# Tuning a nanobody against a Pricia toxin

The target was a toxin from Pricia sp., possibly a single domain of it. The binding site lay mostly on helices, with an adjoining strand and loop. The binder was a 122-residue nanobody, numbered here sequentially along its chain rather than by an antibody scheme.

Target sequence: MKNVRFSEKADIDLLLIARYTIHKFGLKQARIYKGELYDCIRSLAANPSLGRNASRYSDELKQFSCKSHSIFYMSMANGIFVIRLLNQRRDFDRHL

Starting nanobody: QVQLQESGGGSVQAGGSLKLSCAASGRSIGNLAMGWFRQAPGQDREFVATIFGGDYTEYADSVKGRFTISRDNAKNTGYLQMNSLKPEDTAVYYCAAGTWFGGDDEDEYSYWGQGTQVTVSS

This is the structural model for those sequences.
């Protein structure tokens, strides 16, 4: 995915999302959900200002709600750096 | 970030076998999707196989039953076992890595190796 980098923790977040969604909803629905997450991520890479300020957790961190998850990221010169993808029902303080 | 290096290419007679390797550094491949793509001269790069979400695999129809994708997380290395090779399998083979779901869309893979040549002669 051009102009997007993922942290090591974000890689793990995505793996766990994939395992959960495949288990709960099956592979077809999990691929649809992946497409929706990736569309959000591509939109953020094209316009990093779409997310809201998440400086409560870190000065340059931004947050964007996408379906059932919040995408936490930072701007880069030519895109974004995705830090975490957390389920919106989670306590973000414990995971950020 | 993630660096990928293919090896194991070469020349083989039709019906033969080769095993390609993709050594990764920078990240654990157990947390990534890994894919193999190939490009014959004058053709678009085409999907071959992917391994993702732990152990889920998918294959292009043209290689299904003949090729097996696998990985060894302890060695941080992916593999493509190629059996019953045909002249139409002749191509440069590329290893790729991306997040969580693999697929046949090369745009989902952020990291690419430089390629290894496979030549299958009659």
């Amino acid at each position: 995915m051009k102009n997007v980098r993922f942290s090591e923790k974000a890689d793990i977040d995505l793996l766990l999302i994939a395992r959960y969604t495949i288990h709960k909803f099956g592979l077809k629905q999990a691929r649809i959900y992946k497409g929706e997450l990736y569309d959000c991520i591509r939109s953020l890479a094209a316009n990093p200002s779409l997310g809201r300020n998440a400086s409560r957790y870190s000065d340059e961190l931004k947050q964007f709600s996408c379906k059932s998850h919040s995408i936490f990221y930072m701007s880069m010169a030519n895109g974004i750096f995705v830090i975490r993808l957390l389920n919106q029902r989670r306590d973000f303080d414990r995971h950020l | 970030q993630v660096q990928l290096q293919e090896s194991g290419g070469g020349s083989v007679q039709a019906g033969g076998s080769l095993k390609l390797s993709c050594a990764a550094s920078g990240r654990s491949i157990g947390n990534l999707a890994m894919g193999w793509f190939r490009q014959a001269p004058g053709q678009d790069r085409e999907f071959v196989a992917t391994i993702f979400g732990g152990d889920y695999t998918e294959y292009a129809d043209s290689v299904k039953g003949r090729f097996t994708i696998s990985r060894d997380n302890a060695k941080n290395t992916g593999y493509l076992q190629m059996n019953s090779l045909k002249p139409e399998d002749t191509a440069v083979y590329y290893c790729a890595a991306g997040t969580w779901f693999g697929g046949d869309d090369e745009d989902e893979y952020s990291y690419w190796g430089q390629g290894t040549q496979v030549t299958v002669s009659s």

All structures and binding effects below came from computational prediction, not from experiments.

At the start, the nanobody's CDR3 residues Trp100 and Phe101 lay against a largely hydrophobic stretch of the toxin that included Leu14, Ile17 and Ala18. Nearby, binder residues Arg27, Glu58 and Glu108 formed salt bridges with the toxin's Asp11, Arg31 and Lys34, respectively. Each design was made from, and compared with, the best so far, called the current lead.

## 1. W100M+E108D

This pair of CDR3 mutations was predicted to improve binding. Trp100 had spanned the toxin's Leu14, Ile17, Ala18, Lys34, Leu37 and Tyr38, whereas the slimmer Met100 touched just Leu14 and Leu15. Asp108 kept the glutamate's contacts with the toxin's Lys34 and Tyr38 and added a salt bridge to Arg42. Neither mutation could be credited alone, and both entered the current lead.

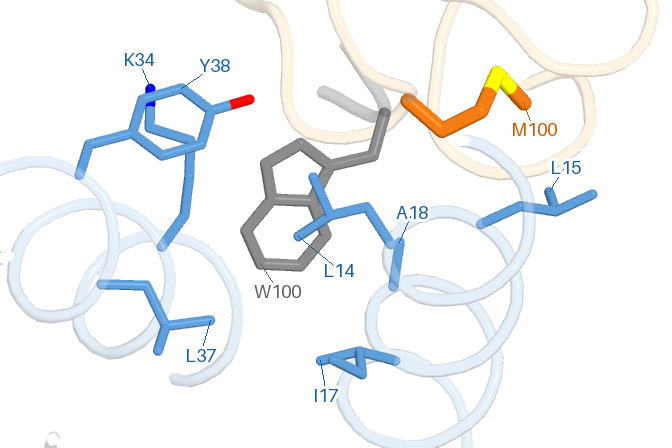
W100M near target Leu14, Leu15 and Tyr38, with the old side chain gray, the new one orange and target residues blue. Only one of the repeated predictions is pictured each time, with dashes for its possible hydrogen bonds; the description keeps to bonds found in a majority of the models.

## 2. G53P

Proline at this CDR2 position was predicted to impair binding severely. Gly53 had only grazed the toxin's Ala18, yet the mutant had no reliable placement. Proline may have ruled out a backbone shape the loop needed.

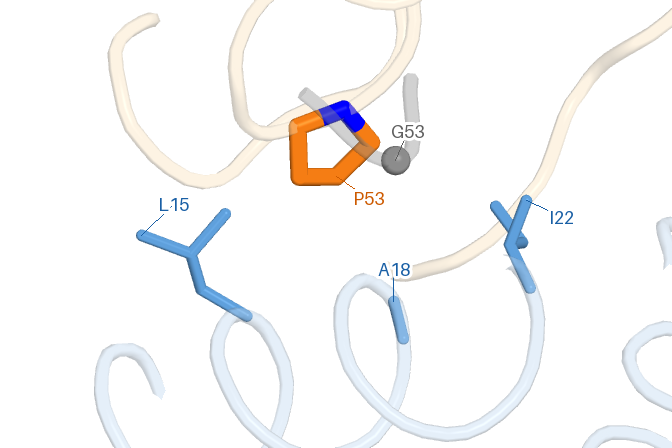
G53P with target Leu15, Ala18 and Ile22.

## 3. F52Y+G102I

Together, these mutations were predicted to be damaging. Phe52 in CDR2 had rested on the toxin's Leu27, while Gly102 in CDR3 had no consistent partner. With the mutant's position uncertain, either the added hydroxyl or the bulkier loop residue could have been responsible.

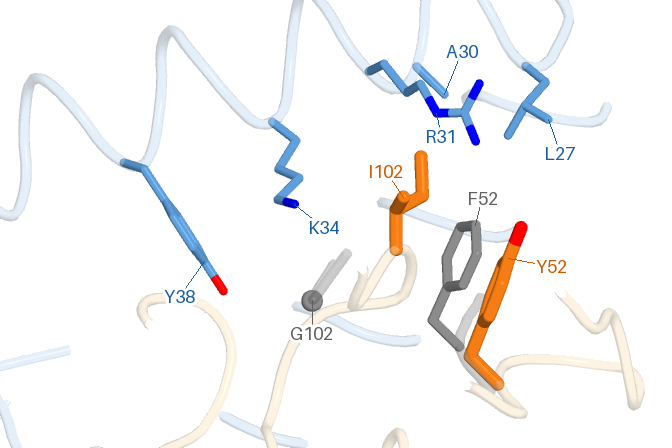
F52Y+G102I with target Leu27, Arg31 and Lys34.

## 4. F52L+D107E

This design was predicted to impair binding greatly, and it yielded no dependable complex. Leucine removed the ring that had met the toxin's Leu27. Asp107 in CDR3 had made backbone hydrogen bonds to the toxin's Met1 and Arg42, which gave no obvious reason why glutamate should matter.

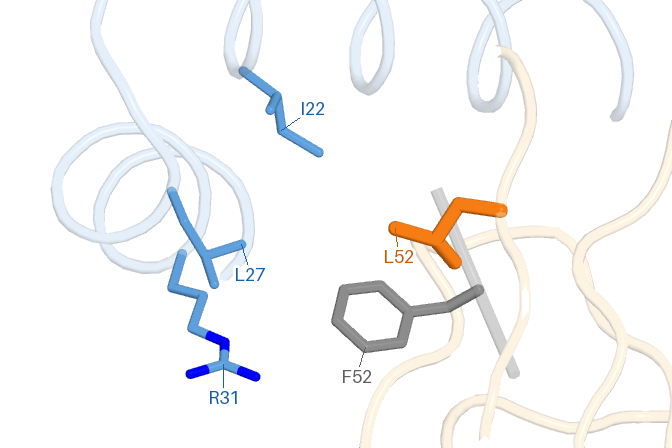
F52L with target Ile22, Leu27 and Arg31.

## 5. M100L

Despite looking conservative, M100L was predicted to be highly damaging. Met100 had touched the toxin's Leu14 and Leu15, but the leucine version could not be docked with confidence. Branching may have suited this spot less well than methionine's flexible chain.

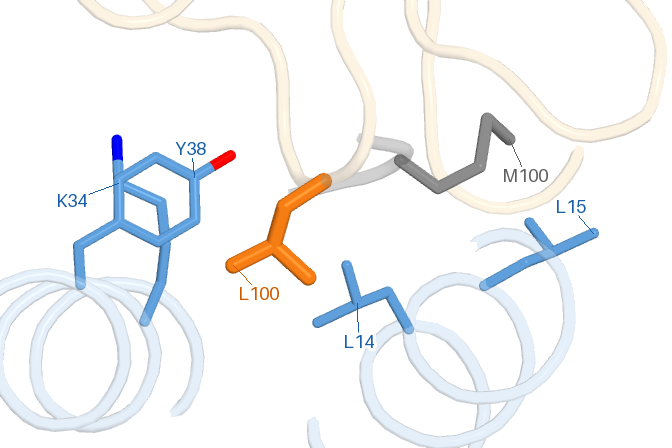
M100L with target Leu14, Leu15, Lys34 and Tyr38.

## 6. Y109R

Arginine at this CDR3 position was predicted to impair binding. Tyr109 had shared a backbone hydrogen bond with the toxin's Met1. Arg109 found no steady partner and the nanobody docked differently, so the ring may have been supporting the loop's shape.

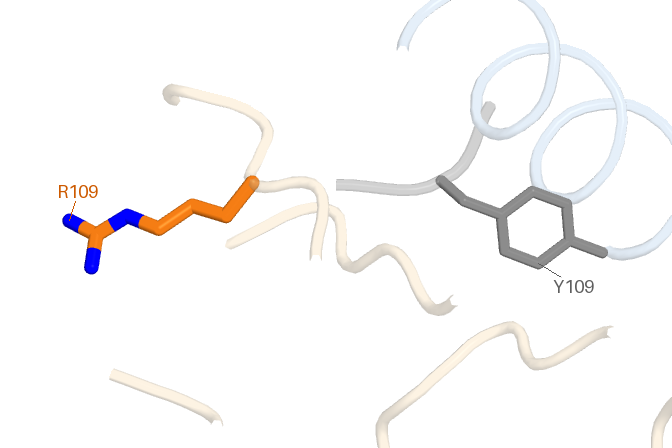
Y109R, with the old binder laid onto the new pose and no target residue close enough to draw.

## 7. T99N

T99N, in CDR3, was predicted to be damaging. Like threonine, Asn99 touched the toxin's Phe6 and Leu14 and hydrogen-bonded to Tyr38, and it even added a hydrogen bond to Asp11. The binder's Gln1 lost touch with the toxin's Arg5, but the contacts did not clearly explain the result.

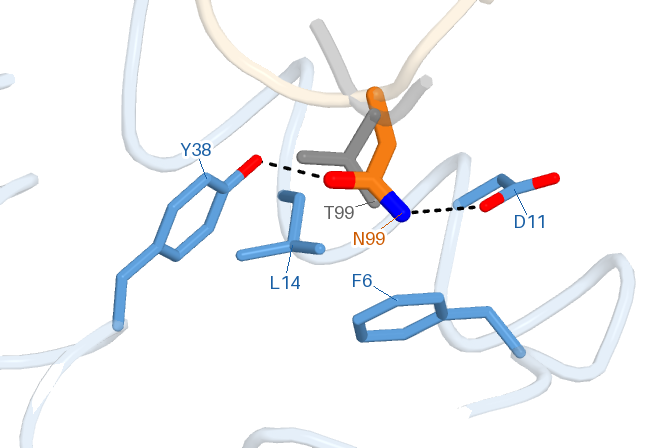
T99N with target Phe6, Asp11, Leu14 and Tyr38.

## 8. Y56V+E58W

These CDR2 mutations were predicted to impair binding sharply. Tyr56 had leaned on the toxin's Ile22, and Glu58 had paired with its Arg31. Valine had less reach and tryptophan no charge, so either could have explained the lack of a trustworthy pose.

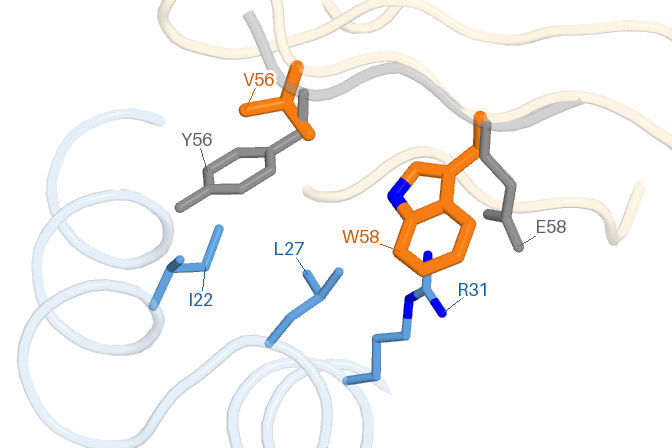
Y56V+E58W laid onto the earlier design's pose, with target Ile22, Leu27 and Arg31.

## 9. T99D+D107E

The combination was predicted to be very damaging, and the docking became uncertain. A carboxylate replaced the threonine that had touched the toxin's Phe6 and Leu14, close to its acidic Asp11. Repulsion was plausible, though this design could not exclude a role for Glu107.

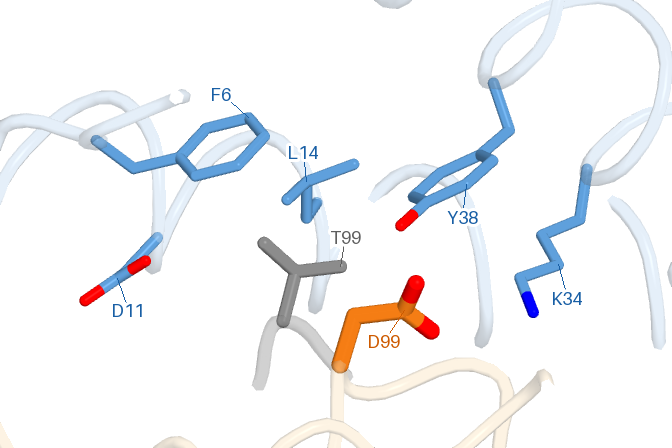
T99D with target Phe6, Asp11, Leu14 and Tyr38.

## 10. Y56D+F101Y

This pair was predicted to impair binding heavily, leaving no credible pose. Tyr56 had contacted the toxin's Ile22, and Phe101 its Ile17, Ala18, Ala30, Lys34 and Tyr38. Both mutations added polarity at largely nonpolar contacts, and their effects could not be separated.

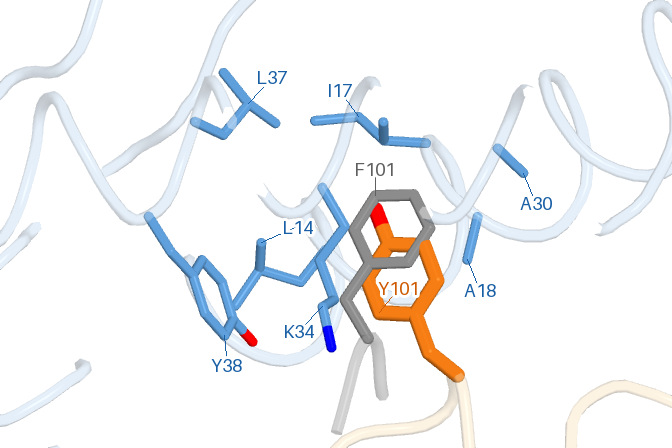
F101Y with target Ile17, Ala18, Ala30 and Lys34.

## 11. T99D

Alone, T99D was predicted to be highly damaging, again without a reliable pose. It therefore sufficed to explain design 9. A negative charge probably sat poorly between the toxin's Asp11 and the nonpolar Phe6 and Leu14 that threonine had touched.

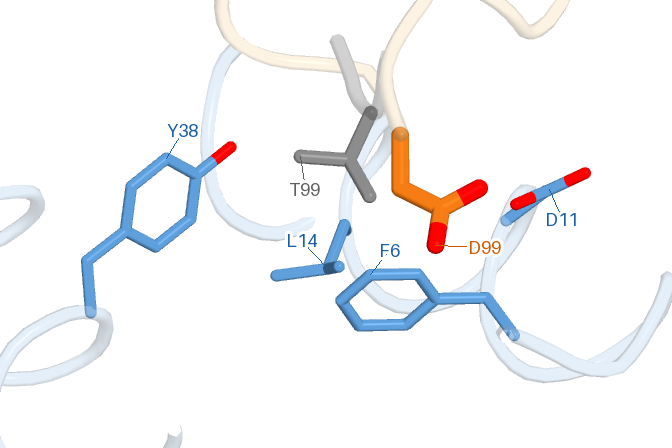
T99D laid onto the earlier design's pose, with target Phe6, Asp11 and Leu14.

## 12. G54P

This CDR2 proline was predicted to impair binding severely, and the complex was left poorly defined. Gly54 had merely brushed the toxin's Leu15 and Arg19. As at position 53, backbone freedom probably mattered more than direct contact.

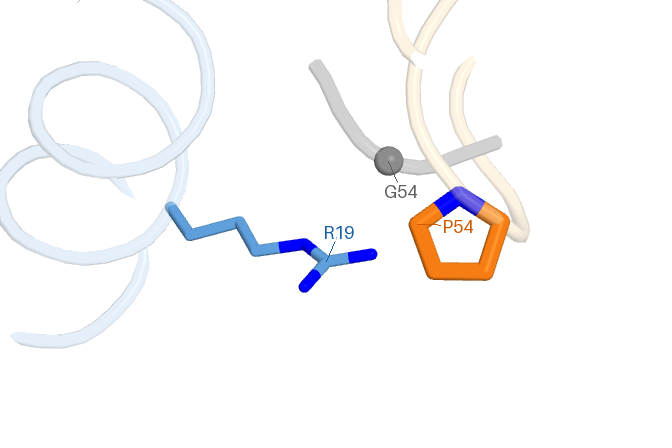
G54P laid onto the earlier design's pose, with target Arg19.

## 13. F101D

Aspartate at 101 was predicted to be very damaging, with no convincing placement. Phe101 had covered the toxin's Ile17, Ala18 and Ala30. Burying a charge there was probably too costly, even with the toxin's Lys34 nearby.

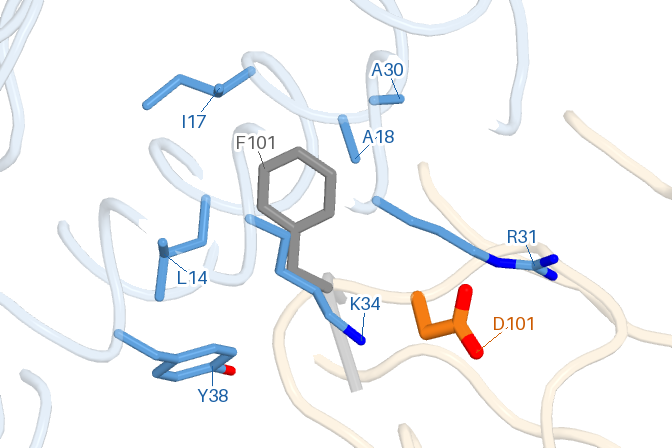
F101D with target Ile17, Ala18, Ala30 and Lys34.

## 14. T99R

T99R was predicted to improve binding greatly. Arg99 retained the packing on the toxin's Phe6 and Leu14, gave up the Tyr38 hydrogen bond, and gained a salt bridge to Asp11 and a backbone hydrogen bond to Lys34. A long, partly nonpolar chain with a positive tip apparently offered what asparagine and aspartate could not.

The binder's Gln1 also engaged the toxin's Phe6, while Asp107 let go of the toxin's Met1, and Asp108 of its Tyr38 and Arg42. This design became the current lead.

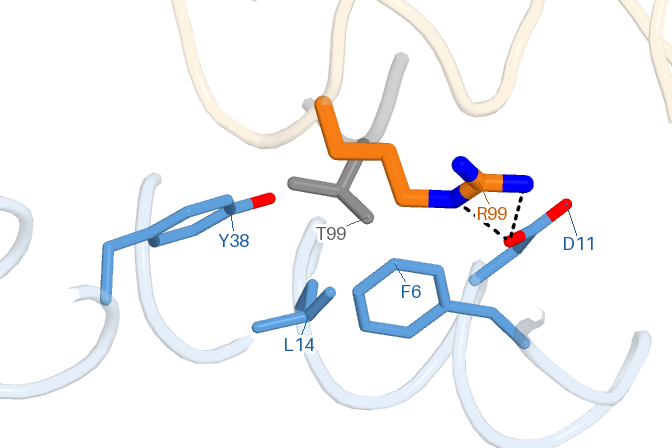
T99R with target Phe6, Asp11, Leu14 and Tyr38.

## 15. R99I+F101Q

These mutations were predicted to impair binding drastically, and no firm pose emerged. Isoleucine could not form arginine's salt bridge with the toxin's Asp11, and glutamine put a polar amide where Phe101 had met its Ala18 and Ala30. Either might have been enough.

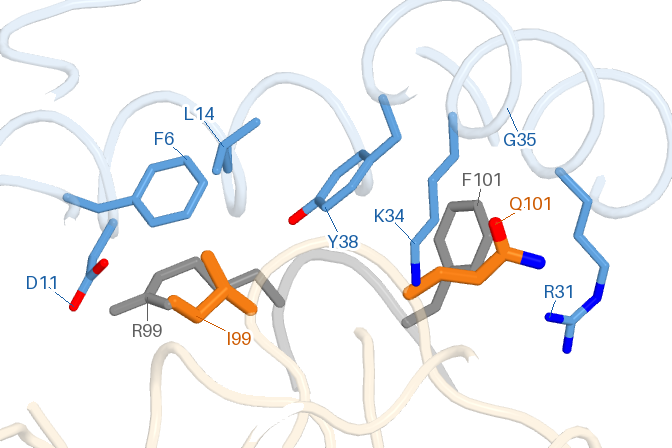
R99I+F101Q laid onto the earlier design's pose, with target Asp11, Leu14, Arg31 and Lys34.

## 16. Y56R

Y56R was predicted to be highly damaging. Tyr56 had rested on the toxin's Ile22, but Arg56 made no lasting contact. Binder residues Arg99 and Gly102 also lost backbone hydrogen bonds to the toxin's Lys34 and Arg31, suggesting that the ring helped seat the wider interface.

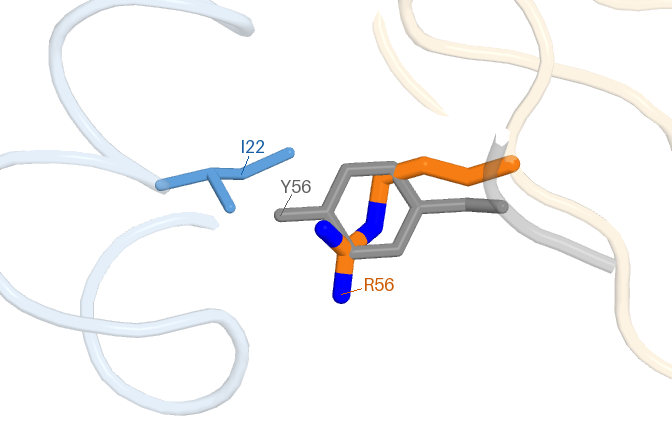
Y56R with target Ile22.

## 17. F101L

Leucine at 101 was predicted to be advantageous. It kept phenylalanine's contacts with the toxin's Ala18, Ala30, Arg31 and Lys34 and also reached Ile22. The spot seemed to need a well-fitting hydrophobe rather than a ring, and Leu101 joined the current lead.

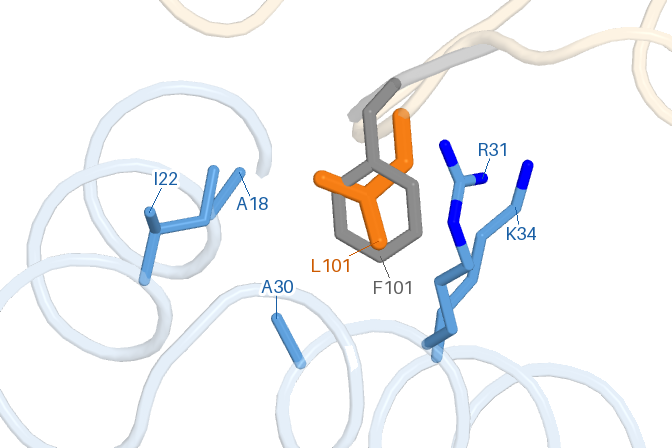
F101L with target Ala18, Ile22, Ala30, Arg31 and Lys34.

## 18. R99T+M100W

Restoring both starting residues was predicted to impair binding greatly. Thr99 regained its hydrogen bond to the toxin's Tyr38 but lacked the Asp11 salt bridge. Trp100 covered methionine's partners, by then the toxin's Leu14, Ile17, Ala18, Lys34 and Leu37, plus Tyr33 and Tyr38, while the binder's Gln1 lost its contacts. Given design 14, losing arginine probably mattered, but tryptophan's share remained unknown.

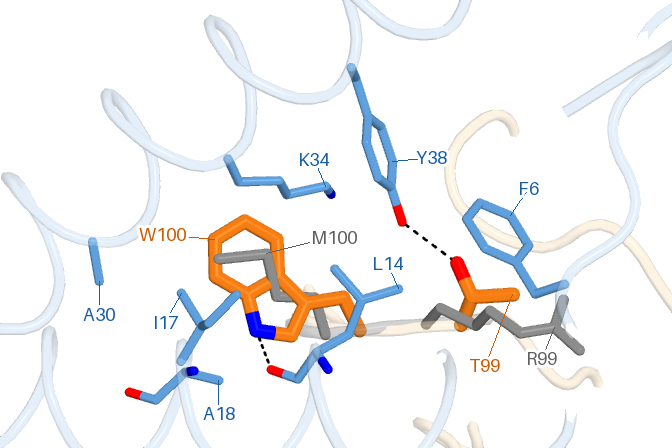
R99T+M100W with target Phe6, Leu14, Ile17 and Tyr38.

## 19. R27L+Y56K

This design was predicted to be severely damaging. Arg27 in CDR1 had bonded to the toxin's Phe6 backbone and Asp11, and Tyr56 had touched its Ile22. Neither replacement held a steady contact, and the nanobody shifted. New contacts, including a salt bridge from its Asp105 to the toxin's Lys34, did not compensate.

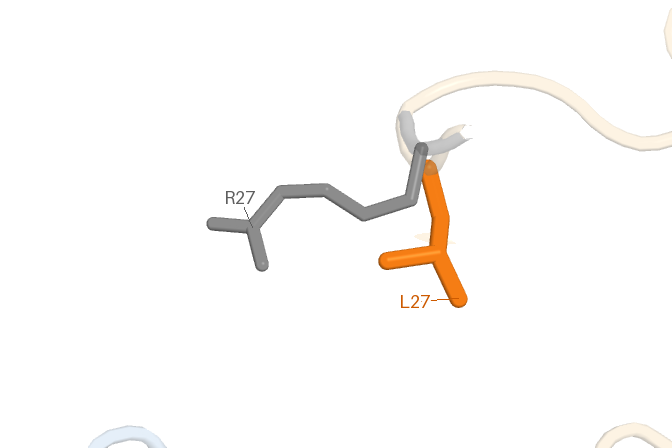
R27L, with the old binder laid onto the new pose and no target residue close enough to draw.

## What the predictions favored

The best overall was design 17, carrying T99R+W100M+F101L+E108D. It had a confidently modelled interface and was predicted to bind far better than the starting nanobody.

Final nanobody: QVQLQESGGGSVQAGGSLKLSCAASGRSIGNLAMGWFRQAPGQDREFVATIFGGDYTEYADSVKGRFTISRDNAKNTGYLQMNSLKPEDTAVYYCAAGRMLGGDDEDDYSYWGQGTQVTVSS

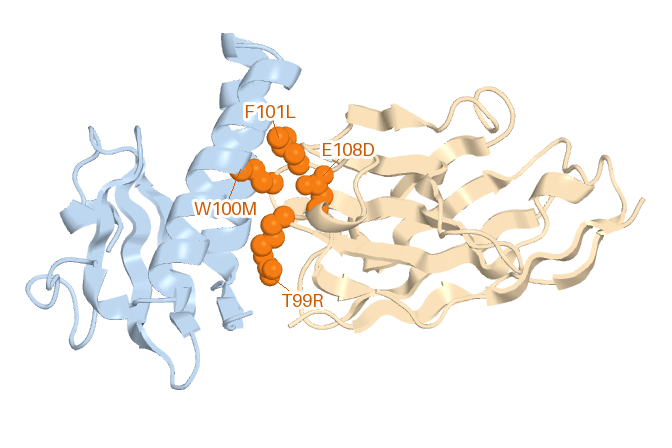
The final complex, with the target pale blue, the binder pale orange and side chains that differ from the start as orange spheres.

CDR3 carried the core of the interface. The predictions favored arginine at 99, lying along the toxin's Phe6 and Leu14 and pairing with Asp11. They favored flexible methionine over leucine at 100, against the toxin's Leu14, Ile17 and Leu37, but leucine over phenylalanine at 101, among its Ala18, Ile22 and Ala30.

Around that core, the best design kept aromatic Phe52 and Tyr56 on the toxin's Ile22 and Leu27 patch. Its Arg27, Glu58 and Asp108 complemented the toxin's Asp11, Arg31 and Lys34, although none of those binder positions was varied alone.

The predictions argued against aspartate at 99 or 101, asparagine at 99, arginine at 56 or 109, and proline in place of Gly53 or Gly54. Extra contacts were no guarantee of better predicted binding, and matching each side chain's charge and shape to its surroundings appeared to matter more.